Q: What surface of the target does this nanobody cover?

A: The target is the protein component of ribonuclease P from Porphyromonas. The nanobody covers part of a helix, the neighbouring strands and their loops, where hydrophobic side chains lie among lysines and arginines.

Q: The target sequence is: MSKATFPKSQRLYLNSHKERVFSSRTGFVAYPFKVVYACGKEVDMLAPVELLVSVPKKRLKHAVDRNLVKRRTKEAYRLHKNELLAQAEKSFGLLVAFLYIGDGISSYSAIEQGVKKALRKLTEVCRSLERKEETE

The starting nanobody is: QVQLQESGGGLVQPGGSLRLSCAASGSTDFIYIMGWYRQAPGKQRELVAAINEDGPTKYADSVKGRFTISRDNAKNTVYLQMNSLKPEDTAVYYCTAYDTLYFEDYWGQGTQVTVSS

Structure prediction before any mutation:
């Protein structure tokens, strides 16, 4: 936890886990992202949070631009994820997708602010799930 | 806003084949699932096949082994290859799409498939 890494276990890539997320119909906007998420209850989670970053070809035509946005997003996530991971570990975990909805190539600062907003909201989601479980 | 245009329906003899196509247009950035439903006269609409953006497929039991769904993400187009057609496959076939940006389901106008001698 002292290293700012983004290992494969924290990446959302299993088809069944992706289907759980995208079938949830649950999300919010933290510009330049649409954030879609699902509770990890009864899922064999690889880590407390599994994240996918999606940048569609129609939004950014060139692969180098899509990769730049992905790298900036993953770097911001890597640096700011620790509170969310700690809270998710106390609960059921989260499956999360960041869908890029920015107009053109967003700056690192804009991406970082969106990621931080998303992480704050997701952390509150985890706290809400914990409170609900305790009252049953 | 997503618009769906089906093509490829028609009249075919039992045992024959047809290939349906459906092109999506409009706000297609985040279409996650595309698929086909069908409705025969006097029956409820039923799932025929669906395919995720990543490739996984789902089929109704009645069409497994005879129908194949495939998808061209670059063209935002889904295909249904229908082999070994039976009179029971006669229906209007509807293209569907589900997007994750708005959490909306979209439907085409349908294409008639008739399997008759």

How should I read the results?

A: Every structure and outcome here is computed, and none has been confirmed by experiment. Residues are numbered sequentially along each chain, without an antibody numbering scheme.

Q: What does Gly55→Leu in CDR2 do?

A: It scores above the starting design and is kept. Glycine has no steady contact, whereas leucine lies against Asn15, Lys18 and Glu19 on the target's helix. Covering that patch probably helps, though the pose also shifts. Among other changes, binder Asp54 trades its salt bridge with target Lys18 for a backbone hydrogen bond, and binder Thr28 gains a backbone bond to target Lys58.

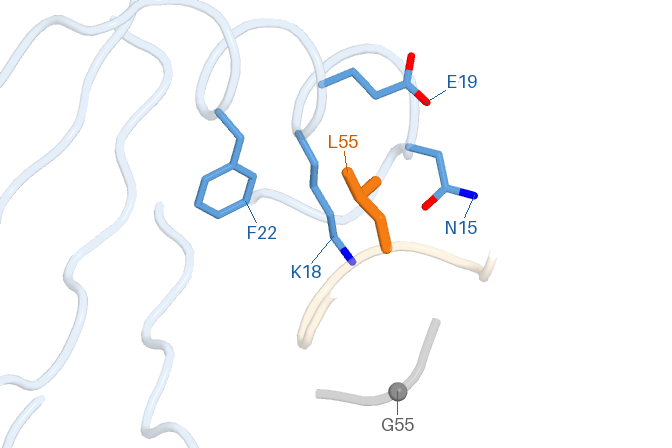
Gly55→Leu, with the old binder laid onto the new pose, the old residue gray, the new orange, and target Asn15, Lys18, Glu19 and Phe22 blue. Each close-up shows one of several predicted models, with close polar atoms joined by dashes; a bond that most other predictions lack is treated as absent in the text.

Q: And adding Thr100→Ile in CDR3?

A: That is predicted to boost binding, and it carries forward. Threonine touches target Leu99, while isoleucine also reaches Val36. A wholly nonpolar side chain plausibly suits these hydrophobic strand residues better.

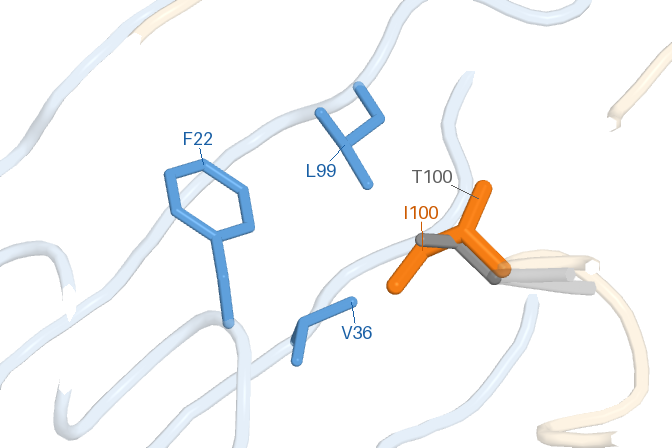
Thr100→Ile beside target Phe22, Val36 and Leu99.

Q: What about Asp54→Trp in CDR2?

A: The edit is predicted to be helpful, joining Leu55 and Ile100 in the best design so far. Tryptophan preserves the hydrogen bonds to target Lys18 and Ser54 and the contact with Phe22, but meets Leu99 instead of Leu52. Its ring probably suits this greasy patch better than a charge does. Meanwhile, binder Tyr32 moves from target Phe22 to target Pro56 and Lys58, and binder Ile31 gains a backbone hydrogen bond to that lysine.

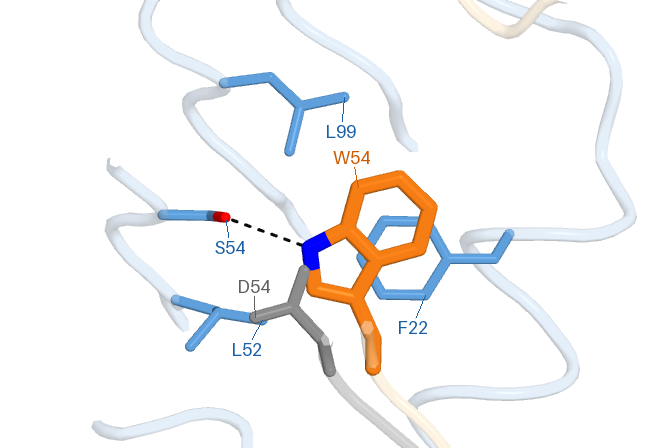
Asp54→Trp among target Phe22, Leu52, Ser54 and Leu99.

Q: How does Asp29→Glu in CDR1 compare with that design?

A: It scores about level, so aspartate stays. Aspartate only grazes target Lys58 and Arg59, and the longer glutamate forms a salt bridge with Arg59. Competition from water may leave that pairing worth little.

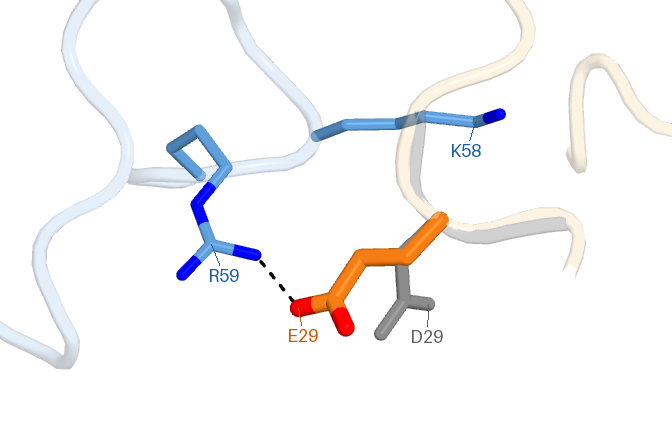
Asp29→Glu near target Lys58 and Arg59.

Q: What happens with Asp105→Gln in CDR3?

A: It is predicted to be harmless, but brings no gain and is not kept. The salt bridge with target Arg25 becomes a hydrogen bond, suggesting that a neutral polar partner can serve as well.

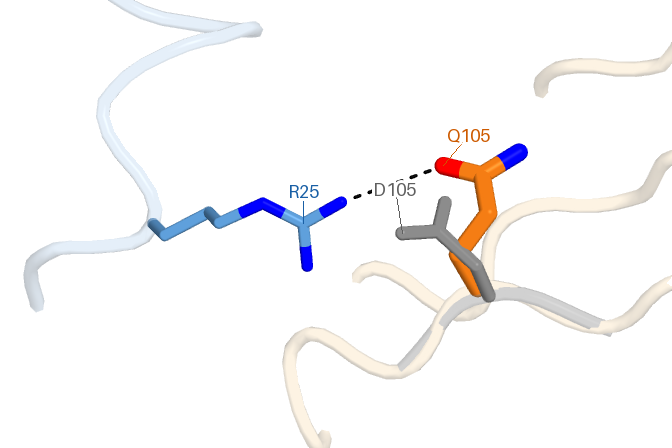
Asp105→Gln beside target Arg25.

Q: And Ile100→Met?

A: The variant scores about the same as the best design so far, which keeps isoleucine. Methionine retains target Val36 and Leu99 and adds Phe22, an extra contact with no evident benefit.

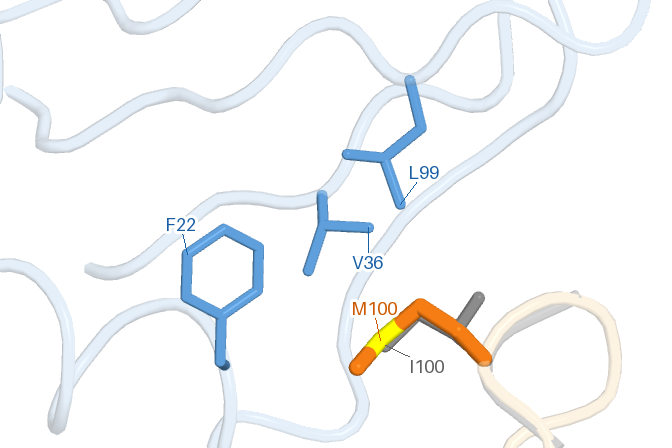
Ile100→Met with target Phe22, Val36 and Leu99.

Q: How does Trp54→Met fare?

A: It is predicted to diminish binding. Methionine keeps target Lys18 and Phe22, but exchanges Leu99 for Leu52 and loses the hydrogen bond to target Ser54. Binder Tyr32 returns to target Phe22, and both it and binder Ile31 let go of the target's Lys58 loop. Tryptophan may therefore matter partly through how it positions CDR1.

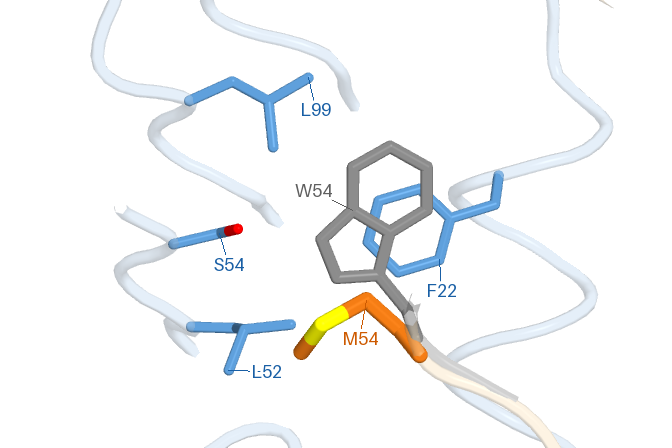
Trp54→Met among target Phe22, Leu52, Ser54 and Leu99.

Q: What does Tyr32→Asp in CDR1 do?

A: This variant scores far below the best design so far. Tyrosine rests against target Pro56 and Lys58, whereas aspartate merely brushes Phe22, and binder Ile31 loses its backbone bond. A negative charge near this basic loop apparently cannot replace the ring's fit.

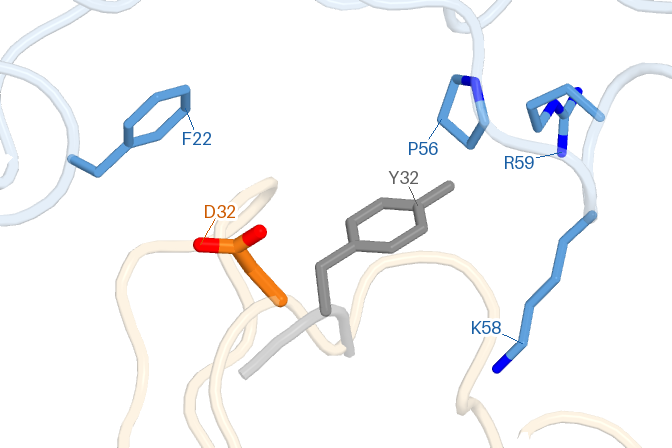
Tyr32→Asp with target Phe22, Pro56, Lys58 and Arg59.

Q: And Trp54→Ser?

A: It is predicted to be very harmful. Serine keeps the backbone bond to target Lys18 and touches Phe22, but loses target Leu99 and Ser54. Binder Ile31 and Tyr32 again leave their loop contacts. Serine offers less nonpolar surface than methionine, which may explain the larger penalty.

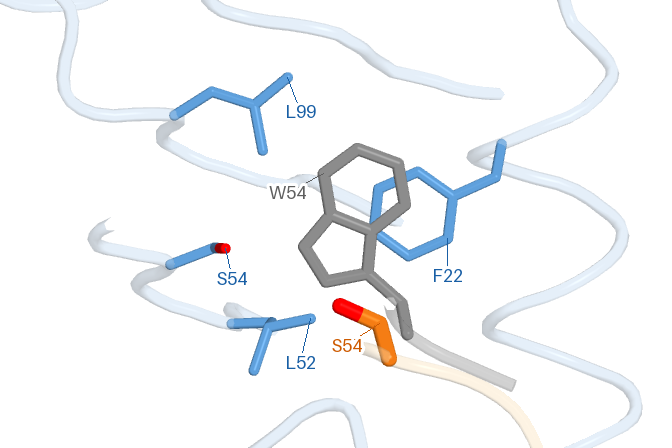
Binder Trp54→Ser among target Phe22, Leu52, Ser54 and Leu99.

Q: What about Tyr32→Trp?

A: Binding is predicted to diminish sharply. Tryptophan settles against target Phe22 instead of Pro56 and Lys58, and the backbone bond from binder Ile31 disappears. Being aromatic seems insufficient here, so tyrosine's particular size and shape probably matter.

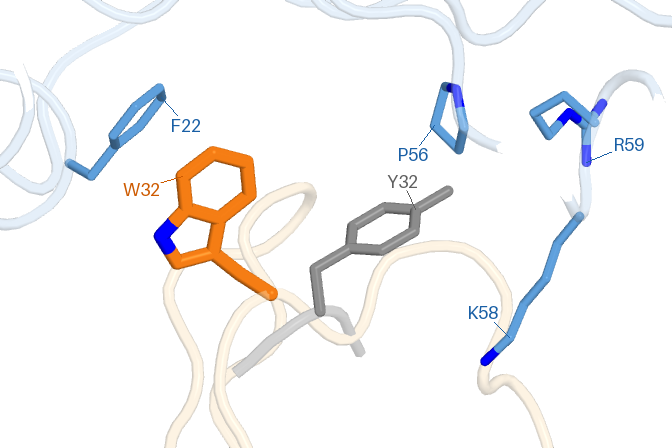
Tyr32→Trp near target Phe22, Pro56, Lys58 and Arg59.

Q: How does Leu101→Val in CDR3 turn out?

A: It scores below the best design so far. Both residues lie against target Lys34 and form a backbone hydrogen bond to it, so the local contacts do not explain the drop. Elsewhere, binder Ile31 loses its bond to target Lys58, which may contribute.

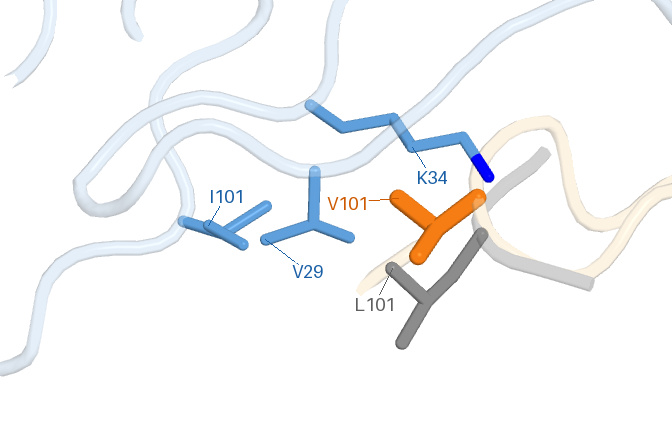
Binder Leu101→Val beside target Val29, Lys34 and Ile101.

Q: What is the effect of Leu55→Gln?

A: The edit is predicted to be harmful. Glutamine still leans on target Lys18 and Glu19, but replaces the packing against Asn15 with a hydrogen bond to its backbone. That bond seemingly does not make up for leucine's nonpolar fit along the helix.

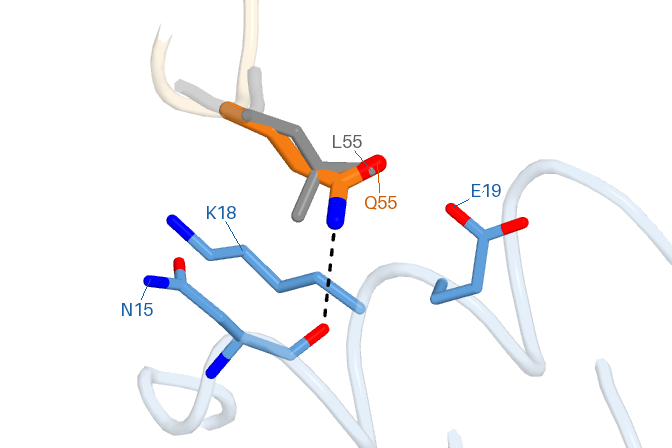
Leu55→Gln with target Asn15, Lys18 and Glu19.

Q: And Asp105→Thr?

A: Predicted binding is essentially unchanged, and aspartate stays. Like glutamine, threonine makes a hydrogen bond to target Arg25 in place of the salt bridge, again suggesting that the charge is dispensable.

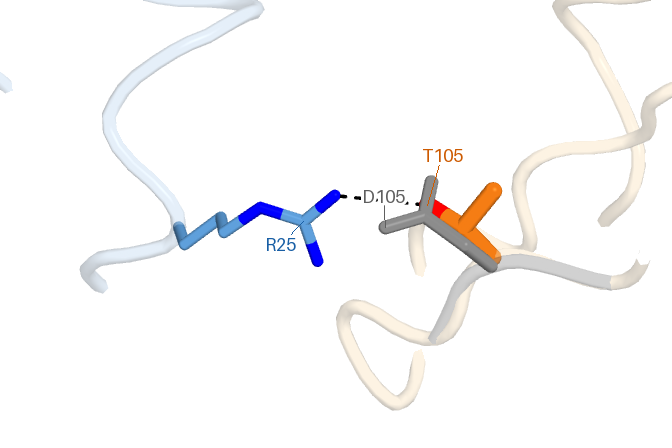
Asp105→Thr beside target Arg25.

Q: What happens with Leu101→Gln?

A: It scores far below the best design so far. The backbone bond to target Lys34 survives, but the side chain no longer nestles against that residue. Lysine has a long hydrocarbon stem beneath its charge, which probably favors a nonpolar neighbour over an amide.

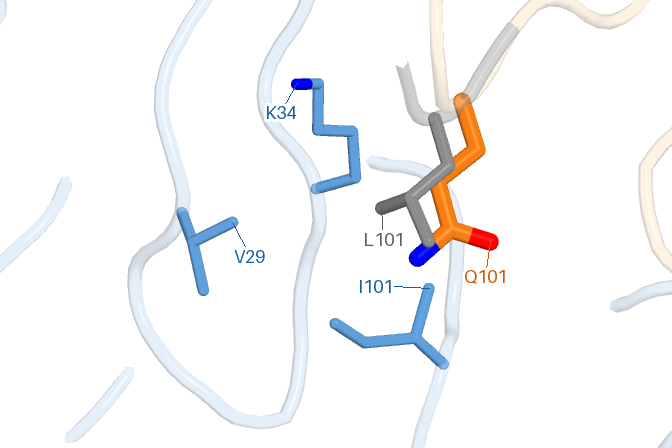
Binder Leu101→Gln near target Val29, Lys34 and Ile101.

Q: How about Ile100→Leu?

A: That is predicted to diminish binding. Leucine keeps target Leu99 and picks up Phe22, but loses Val36. Isoleucine and methionine both reach Val36, while threonine and leucine do not, so this contact may be what separates them.

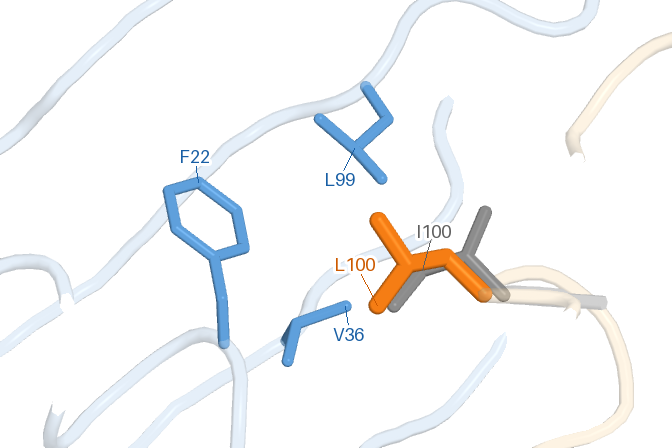
Ile100→Leu among target Phe22, Val36 and Leu99.

Q: What does Ile31→Gln in CDR1 do?

A: The variant scores below the best design so far. Glutamine touches target Pro56, but the backbone bond to Lys58 is gone. Binder Asn76 also loses its hydrogen bond to that lysine, and binder Phe30 leaves target Ile101. Since the lost bond at position 31 involves the backbone, the side chain may act by altering how CDR1 sits.

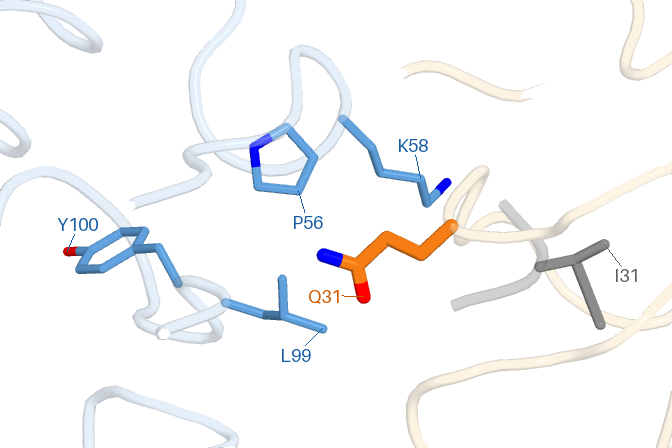
Ile31→Gln with target Pro56, Lys58, Leu99 and Tyr100.

Q: And Leu55→Glu?

A: It is predicted to be strongly harmful. Glutamate only skims target Asn15, giving up leucine's contacts with Lys18 and Glu19. The pose shifts, and although CDR1 finds some new contacts, binder Thr28 and Ile31 lose their backbone bonds to target Lys58. Repulsion from target Glu19 or the cost of burying a charge could be responsible.

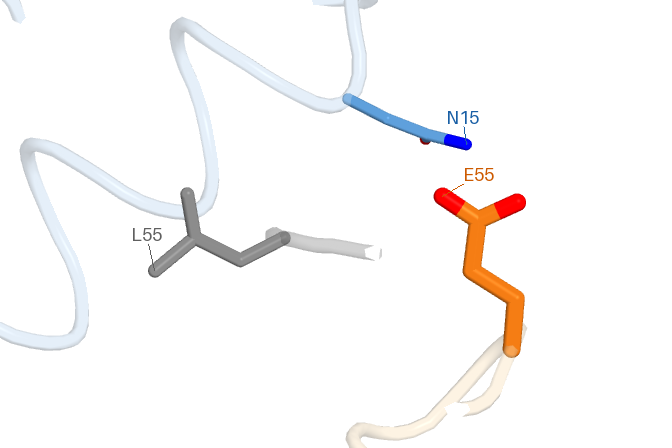
Leu55→Glu near target Asn15, with the old binder laid onto the new pose.

Q: Which design is best overall?

A: The one carrying Asp54→Trp/Gly55→Leu/Thr100→Ile. It scores far above the start, and its interface is predicted with confidence.

Its sequence is: QVQLQESGGGLVQPGGSLRLSCAASGSTDFIYIMGWYRQAPGKQRELVAAINEWLPTKYADSVKGRFTISRDNAKNTVYLQMNSLKPEDTAVYYCTAYDILYFEDYWGQGTQVTVSS

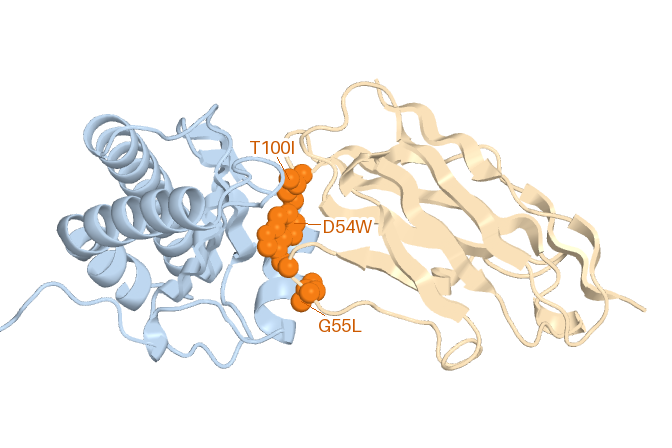
The whole final complex, with the target pale blue, the binder pale orange and the side chains that differ from the start as orange spheres.

Q: So what does this target want from a binder?

A: The predictions favor well-fitted, largely nonpolar side chains, despite the target's many positive charges. In CDR2, that means leucine at 55 along the helix, and tryptophan at 54 to cover target Phe22 and Leu99 while hydrogen bonding to target Ser54. In CDR3, they favor isoleucine or methionine at 100, reaching target Val36, and leucine at 101 against target Lys34. Binder Phe103 also makes broad contact, though no variant tests it. In CDR1, Ile31 and Tyr32 are preferred for holding the target's Lys58 loop.

Binder position 105 tolerates neutral polar residues, and an added salt bridge from position 29 brings no clear gain. The predictions argue against glutamine at binder positions 31, 55 and 101, negative charge at 32, 54 and 55, and smaller side chains at 54. Even the similar-looking Tyr32→Trp, Ile100→Leu and Leu101→Val are disfavored, so shape appears to matter alongside chemical class.